# Substitutions in a nanobody designed against holo-[acyl-carrier-protein] synthase

The target is holo-[acyl-carrier-protein] synthase from Micrococcales: MIRGIGIDVVNIERFAETIRRTPALVGRLFTAKESEGLTARSLAARFAAKEALAKALGAPGGLAWHDAVIEGGRGEPPVIRLTGTCADRAAQLGATRWHVSLTHDEPVAQAVVILEG

The starting nanobody, numbered sequentially rather than by an antibody scheme: QVQLVESGGGVVQPGRSLRLSCAASGSISNIRLMGWYRQAPGKQRELVASILIRSGGTNYADSVKGRFTISRDNSKNTMYLQMNSLKPEDTAVYYCYALKSDDEVTNVNPVELYWGQGTQVTVSS

Here is the predicted structure of the unmutated complex.
Amino acid sequence: MIRGIGIDVVNIERFAETIRRTPALVGRLFTAKESEGLTARSLAARFAAKEALAKALGAPGGLAWHDAVIEGGRGEPPVIRLTGTCADRAAQLGATRWHVSLTHDEPVAQAVVILEG
Amino acid sequence: QVQLVESGGGVVQPGRSLRLSCAASGSISNIRLMGWYRQAPGKQRELVASILIRSGGTNYADSVKGRFTISRDNSKNTMYLQMNSLKPEDTAVYYCYALKSDDEVTNVNPVELYWGQGTQVTVSS
């Protein structure tokens, strides 16, 4: 049974300018391991995935950015690691599995997240 | 690996109360959430209430808000559902369930669900 679905689109150049103007935002949105060695394009895709996840979780208040860690998606299947606030909310929705897909096609990065259970 | 045993079901008149209990045993250290589902004849199981083990955060179906209260006794590993102002629409088999997971969950390491055997609640005049 589908427990949630979310999609998000991020303009890559706008995202790159945002993090250039406010470099501390990278650490606010991502763990150091999560962001290490990534281009602005890759970070935009992962941000889109975090936003899509939040929407699939019903956009509740109080979700922490670091409680959803995105891995892969650059020639590998993407993985979302949930902890804390995000794992708790997924459990409340009865979600036992989730699916994520990422894509880039200039000027945008897109992500979709489906929760099922 | 996790055993859940329900009790407290029965037959009651509309407007009366029942209290369901669910005792958890076995490998319970990684239980993230416990709760109740119910299933009426010819219907799919539906969420009634749940409680997060660490935070105590609760969640309720709209149809039971204000009438049902979920709680947990930390010392007894027992969860309760206080059902007040019962209606004929509340007639169902009530299942205790537990969601067990590590602190970190992924789309590769799925969570585990455990179910009790169910207890019948019948609300009729």
């Amino acid at each position: 049974m589908i427990r949630g679905i979310g999609i998000d689109v991020v303009n890559i150049e706008r995202f790159a300018e945002t993090i250039r103007r406010t470099p501390a935002l990278v650490g606010r949105l991502f763990t150091a391991k999560e962001s290490e060695g990534l281009t602005a394009r890759s970070l935009a895709a992962r941000f889109a995935a975090k936003e899509a996840l939040a929407k699939a979780l019903g956009a509740p208040g109080g979700l922490a950015w670091h409680d959803a860690v995105i891995e892969g998606g650059r020639g590998e299947p993407p993985v979302i690691r949930l902890t804390g606030t995000c794992a708790d909310r997924a459990a409340q929705l009865g979600a036992t599995r989730w699916h994520v897909s990422l894509t880039h096609d200039e000027p945008v990065a897109q992500a979709v997240v489906i929760l099922e259970g | 690996q996790v055993q859940l045993v329900e009790s407290g079901g029965g037959v009651v008149q509309p407007g009366r109360s029942l209290r369901l209990s669910c005792a958890a045993s076995g490998s319970i250290s990684n239980i993230r959430l416990m709760g109740w589902y119910r299933q009426a004849p010819g219907k799919q199981r539906e969420l009634v209430a749940s409680i997060l083990i660490r935070s105590g955060g609760t969640n309720y179906a709209d149809s039971v808000k204000g009438r049902f209260t979920i709680s947990r006794d930390n010392s007894k590993n027992t969860m309760y559902l206080q059902m007040n102002s019962l209606k004929p629409e509340d007639t169902a088999v009530y299942y205790c369930y537990a969601l067990k997971s590590d602190d970190e969950v992924t789309n590769v390491n799925p969570v585990e669900l455990y179910w009790g055997q169910g207890t019948q609640v019948t609300v009729s005049s």

Every structure and outcome here comes from computational prediction, and none from experiment.

1. The first candidate combines G57V and N59H in CDR2, where both original residues only graze the target's Q92. It is predicted to bind worse, so the starting design remains the incumbent. No reliable binding pose emerges. The loop may need the flexibility of glycine or have little room for larger side chains, but the faint original contacts do not explain the loss.

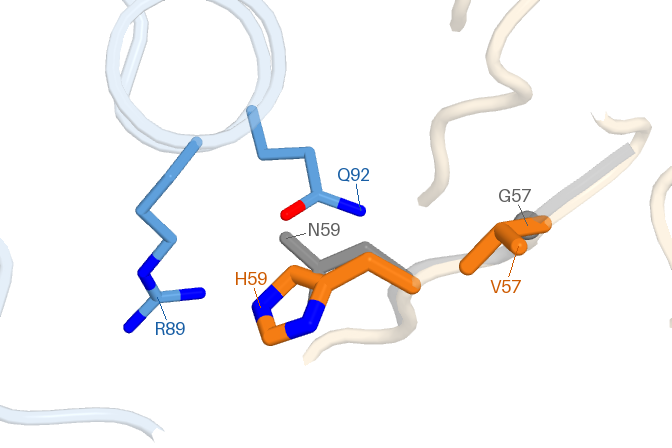
G57V and N59H near target R89 and Q92, with old side chains in gray, new ones in orange and target residues in blue. Throughout, dashed lines are the polar contacts of just the one model drawn; a bond that most other predictions lack is treated as absent in the text.

2. N107M replaces a CDR3 asparagine that hydrogen-bonds to the target backbone at P78 and I80 and rests against V79 and W98. The substitution is expected to reduce affinity sharply, and the nanobody can no longer be placed with confidence. Methionine could suit the hydrophobic neighbors, but it has no amide to offer the backbone, which is probably the greater need.

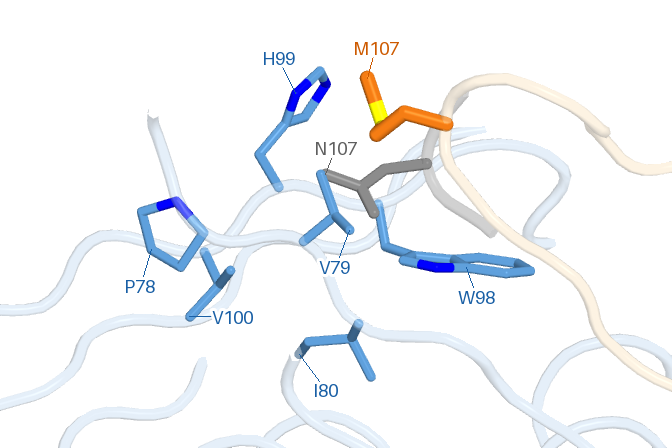
N107M beside target P78, V79, I80 and W98.

3. R32Y and N107F introduce aromatic rings in CDR1 and CDR3. The binder's R32 lies against target A87 and A91 and forms a salt bridge with D88, while N107 bonds to the target backbone. The calculation strongly disfavors the pair and yields no dependable complex. Tyrosine cannot keep the salt bridge and phenylalanine cannot keep the hydrogen bonds, so either loss could be responsible.

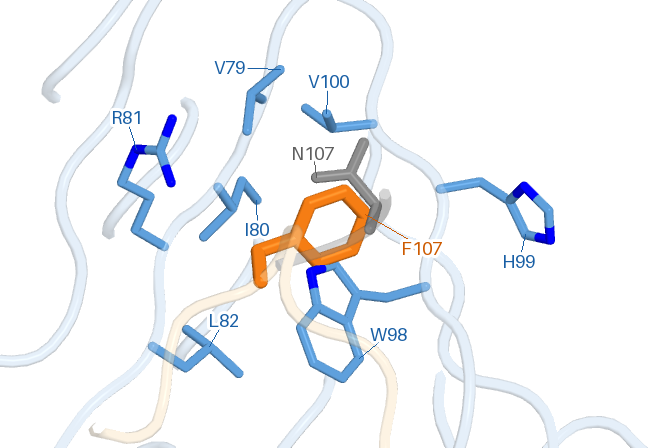
N107F, overlaid on the earlier design's pose, near target V79, I80 and W98.

4. L33V and L113I exchange leucines for other aliphatic residues. In the incumbent, L33 of CDR1 contacts target A91 and Q92, and L113 of CDR3 contacts target T96. This candidate is predicted to bind far worse, and its contacts are uncertain. Valine and isoleucine branch closer to the backbone than leucine does, which might disturb local packing, though the effect cannot be assigned to either one.

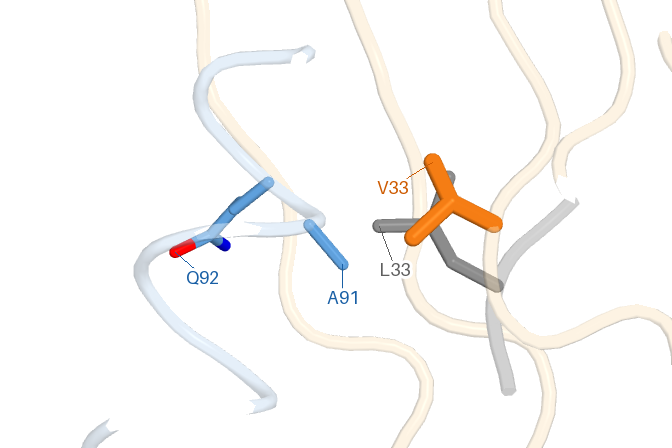
L33V next to target A91 and Q92.

5. N107Y comes with V111A, changing both the backbone-binding asparagine and a CDR3 valine that leans on target T96. The candidate underperforms in silico by a wide margin. Without a trustworthy pose, lost hydrogen bonds at binder position 107 and reduced packing at 111 are both plausible causes.

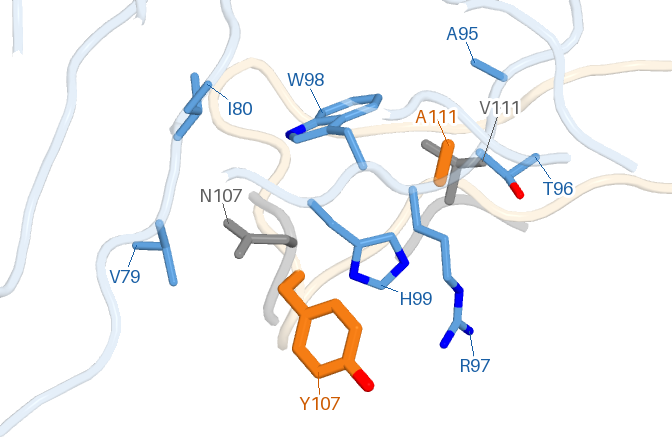
N107Y and V111A with target V79, I80, T96 and W98.

6. N107Y now appears alone, at the position that meets target P78, V79, I80 and W98. It is predicted to weaken binding greatly, again with no settled pose. The tyrosine is therefore enough to cause a large loss without V111A. Its hydroxyl can form hydrogen bonds, but at the end of a rigid ring it probably cannot reach the partners of the short amide.

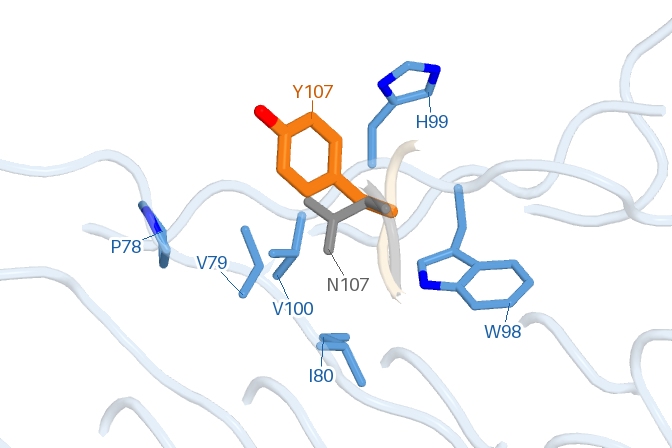
N107Y among target P78, V79, I80 and W98.

7. D103Q and N107V both lie in CDR3. The binder's D103 only skims target L82, T83 and G84, whereas N107 bonds to the backbone of target P78 and I80. A large drop in affinity is expected, and no convincing arrangement of the chains is found. Valine is compact but nonpolar, which suggests that bulk is not the only difficulty at 107, although D103Q may contribute.

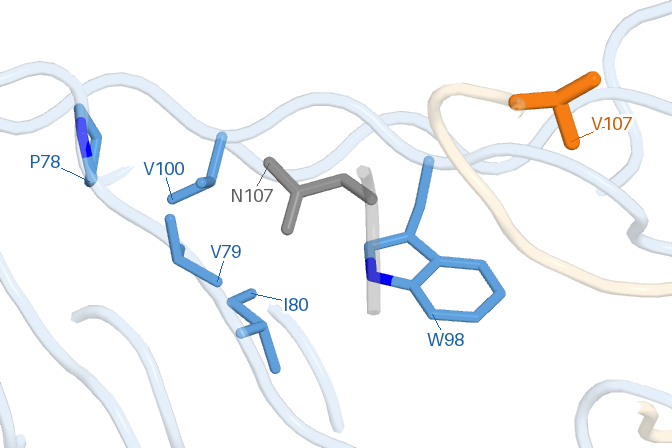
N107V, superimposed on the earlier design's pose, with target P78, V79, I80 and W98.

8. V105L lengthens a CDR3 residue that pairs backbone to backbone with target L82 and nestles against L82 and W98. Predicted binding is essentially unchanged, and the incumbent keeps its valine. Leucine preserves the backbone bond and the W98 contact while trading packing on target L82 for A87. One hydrophobic contact seems to compensate for the other.

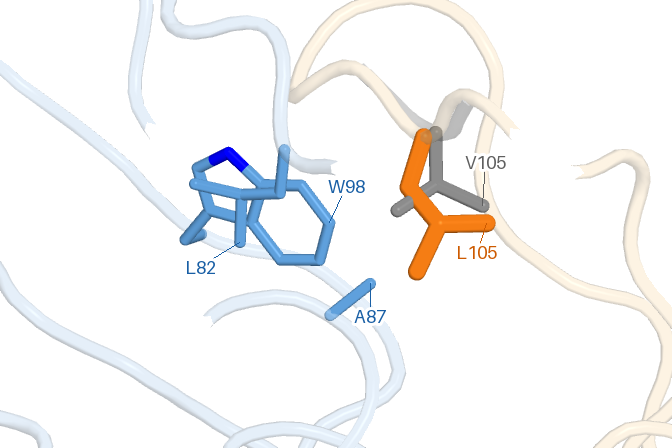
V105L with target L82, A87 and W98.

9. L52F enlarges a CDR2 leucine that sits against target D88 and Q92, and N107D turns the backbone-binding amide into a carboxylate. The combination is heavily disfavored by the calculation, leaving the interface unresolved. Aspartate has nearly the shape of asparagine but cannot donate a hydrogen bond to a backbone carbonyl. That could explain the result, as could crowding by the new phenylalanine.

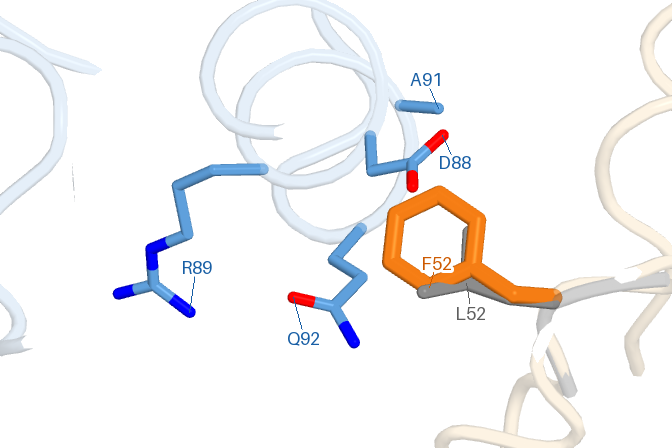
L52F, placed on the earlier design's pose, near target D88, R89, A91 and Q92.

10. L33F and N107W put rings in place of the leucine touching target A91 and Q92 and the asparagine bonded to target P78 and I80. The candidate is predicted to bind much worse and has no reliable pose. Either ring may be too large. Like the other replacements at binder position 107, tryptophan also lacks the short amide that seems to suit this site.

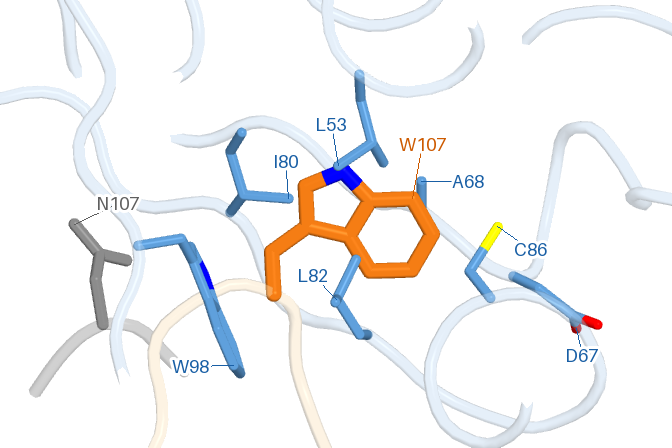
N107W, overlaid on the earlier design's pose, near target I80, L82 and W98.

11. T106S removes a methyl group from a CDR3 threonine that contacts target V79 and R81. It is expected to enhance affinity, and this candidate becomes the incumbent. Serine keeps only the R81 contact. Next door, the binder's N107 gives up target P78, V79 and I80 and hydrogen-bonds to the backbone of W98 instead. The smaller, unbranched residue may let the loop settle more comfortably against the target's strands.

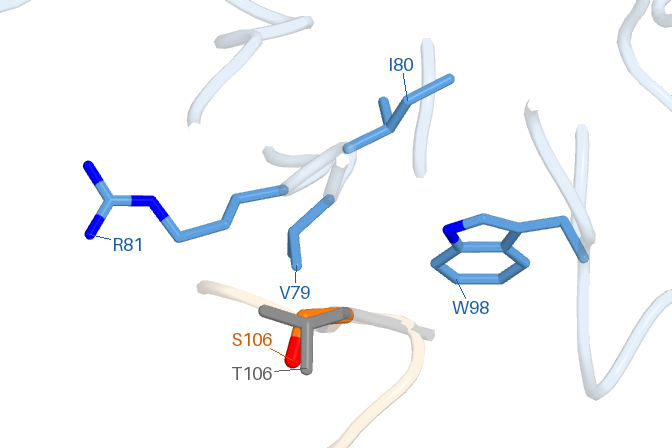
T106S with target V79, I80, R81 and W98.

12. L33A and L113I are added to the design carrying T106S, replacing the leucine against target A91 and Q92 and the leucine against target T96. The candidate outperforms the incumbent in silico, and both substitutions are carried forward. A33 retains target A91, while I113 reaches target G94 as well as T96. The binder's R32 regains a contact with A91, and framework Y37 now touches target R3 and bonds to the backbone of L93, although N107 loses its bond to target W98. A small residue at 33 may let the target helix sit closer. Candidate 4 also contained L113I, so the contrast hints that alanine fits better than valine at 33, but that candidate lacked T106S too.

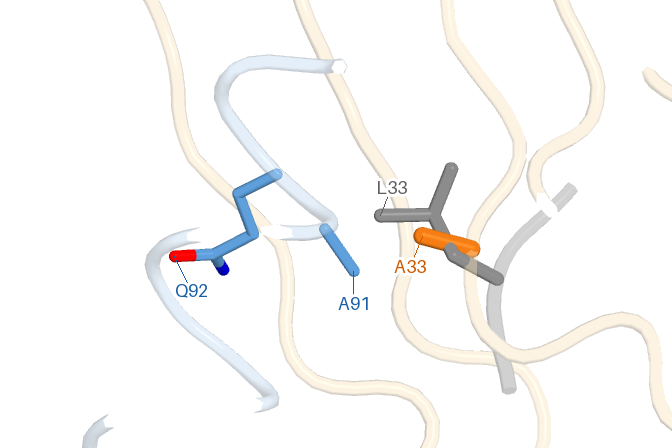
L33A next to target A91 and Q92.

13. L52F is paired with D103E. The binder's L52 rests on target D88 and Q92, and D103 has only glancing contact with target L82, T83, G84 and A87. The pair is predicted to weaken binding severely, with no well-defined complex. Because D103E keeps the charge at a peripheral position, a ring crowding the target helix is the likelier cause, but L52F is not tested alone.

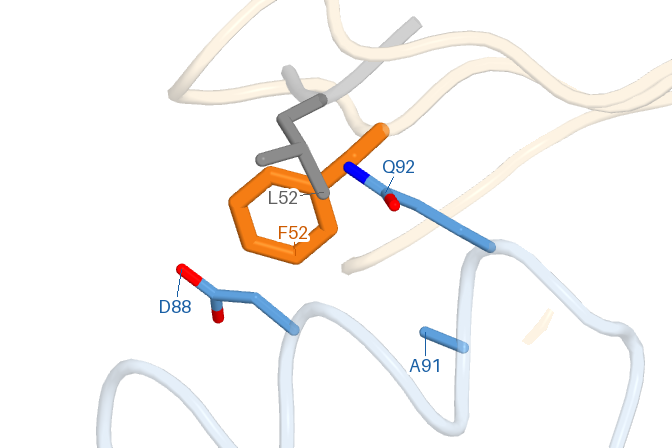
L52F beside target D88, A91 and Q92.

14. Y97I replaces a tyrosine at the base of CDR3 that hydrogen-bonds to the backbone of target A91 and Q92 and lies against G94. The calculation shows no clear preference, so the incumbent keeps Y97. Isoleucine makes no lasting target contact. The binder's Y37 and N107 lose bonds to target L93 and P78, respectively, and L99 leaves target G94, while N59 gains packing on target Q92. The contacts do not explain why these losses cost so little, but the tyrosine appears dispensable here.

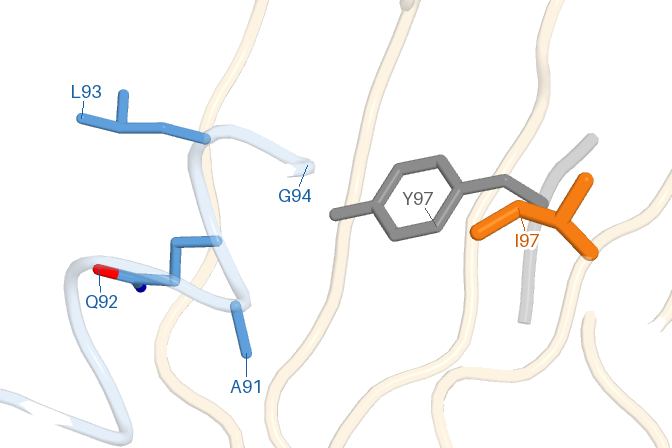
Y97I with target A91, Q92, L93 and G94.

15. L52H and Y97S put polar residues in place of the leucine on target D88 and Q92 and the tyrosine bonded to target A91 and Q92. They are expected to reduce affinity markedly, and the new contacts cannot be established. Since losing the tyrosine was tolerated in candidate 14, suspicion falls on histidine, which, like phenylalanine, puts a ring at 52. Serine at 97 may nevertheless behave differently from isoleucine.

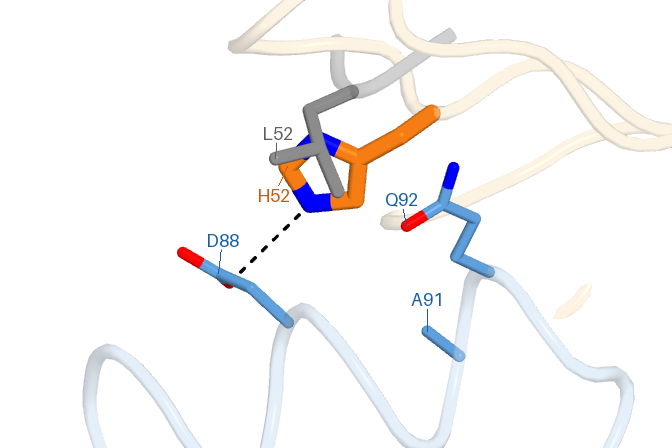
L52H beside target D88, A91 and Q92.

16. L99I and V111A both alter CDR3. The binder's L99 contacts target A91 and G94, and V111 both touches target T96 and pairs with its backbone. The candidate is predicted to bind far better and becomes the incumbent. Both new residues keep those contacts. Elsewhere, N107 recovers its bond to the target's W98 backbone, Y97 loses its hold on target A91 and G94, and V105 stops packing against target L82. The contacts alone do not account for so large a gain. The loop may fit better along the target strand, but neither substitution can be credited separately.

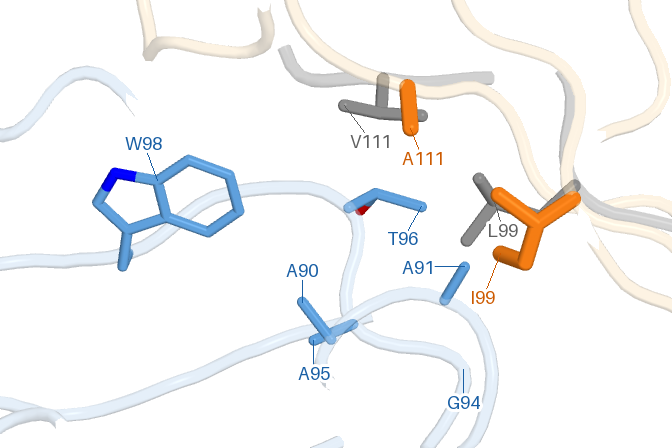
L99I and V111A with target A91, G94, T96 and W98.

17. R32F and V105I change the arginine that meets target A87, D88 and A91 and the valine that bonds to target L82 and touches W98. The calculation strongly disfavors this candidate and finds no credible pose. Phenylalanine, like tyrosine earlier, cannot form the salt bridge to target D88. This is a plausible cause, though the isoleucine may share the blame.

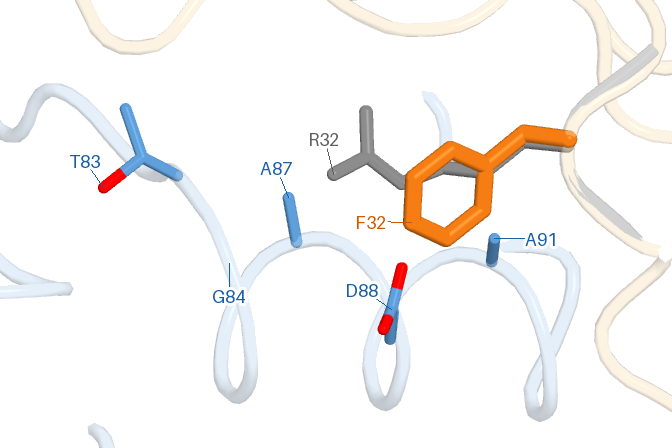
R32F, superimposed on the earlier design's pose, near target A87, D88 and A91.

18. V105I alone adds a methyl group to the valine that pairs with the target's L82 backbone and rests on W98. It is predicted to weaken binding and is not kept. The loss is smaller than in candidate 17, suggesting that R32F adds harm there. Isoleucine retains the valine's contacts and adds target A87, and the binder's Y97 regains target G94. Meanwhile, N107 shifts from the target's W98 backbone to P78 and V79. Leucine was tolerated at 105 in the starting design, so the difficulty may lie in isoleucine's shape or the altered loop rather than in size alone.

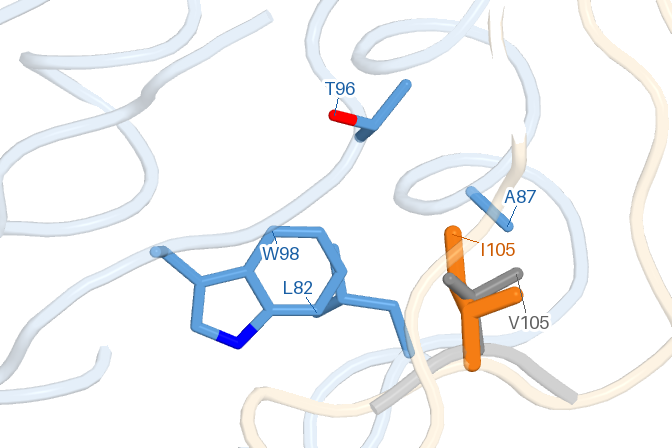
V105I with target L82, A87, T96 and W98.

The best design overall is candidate 16, which carries L33A, L99I, T106S, V111A and L113I. It has a confidently modelled interface and is predicted to bind far better than the starting nanobody.

Its sequence is: QVQLVESGGGVVQPGRSLRLSCAASGSISNIRAMGWYRQAPGKQRELVASILIRSGGTNYADSVKGRFTISRDNSKNTMYLQMNSLKPEDTAVYYCYAIKSDDEVSNVNPAEIYWGQGTQVTVSS

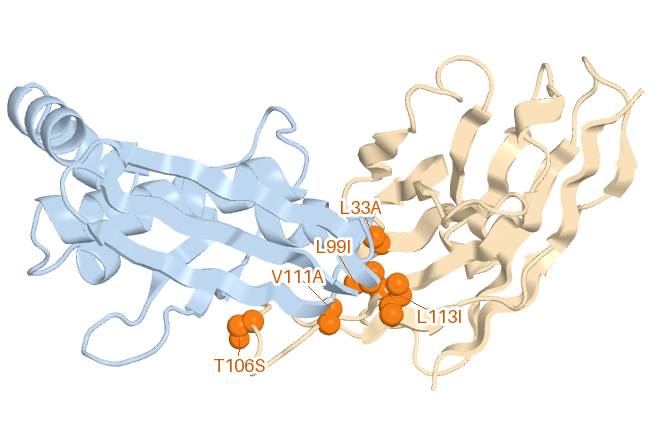
The whole final complex, with the target in pale blue, the binder in pale orange and side chains that differ from the start as orange spheres.

Against this target, the predictions favor a binder whose CDR3 hydrogen-bonds to the backbone of the target's strands. V105 pairs with target L82, A111 pairs with target T96, and N107 bonds to target W98. Asparagine at 107 is the clearest preference: every candidate replacing it fares far worse, including those with methionine or tyrosine alone. Nearby, the calculation favors serine over threonine at 106 and valine over isoleucine at 105, while the binder's E104 forms a salt bridge with target R81.

Along the target helix from A87 to L93, the favored design offers a positively charged R32 to D88, a small A33 to A91 and an aliphatic L52 to D88 and Q92. Its I99 and I113 cover the target surface around G94, and framework Y37 bonds to the target's L93 backbone. The support for alanine at 33 and 111 and isoleucine at 99 and 113 comes from paired substitutions.

The predictions argue against replacing N107 and, less directly, against rings at binder positions 32, 33 and 52. They favor keeping the backbone hydrogen bonds and the salt bridge to D88 while trimming or reshaping selected side chains around them.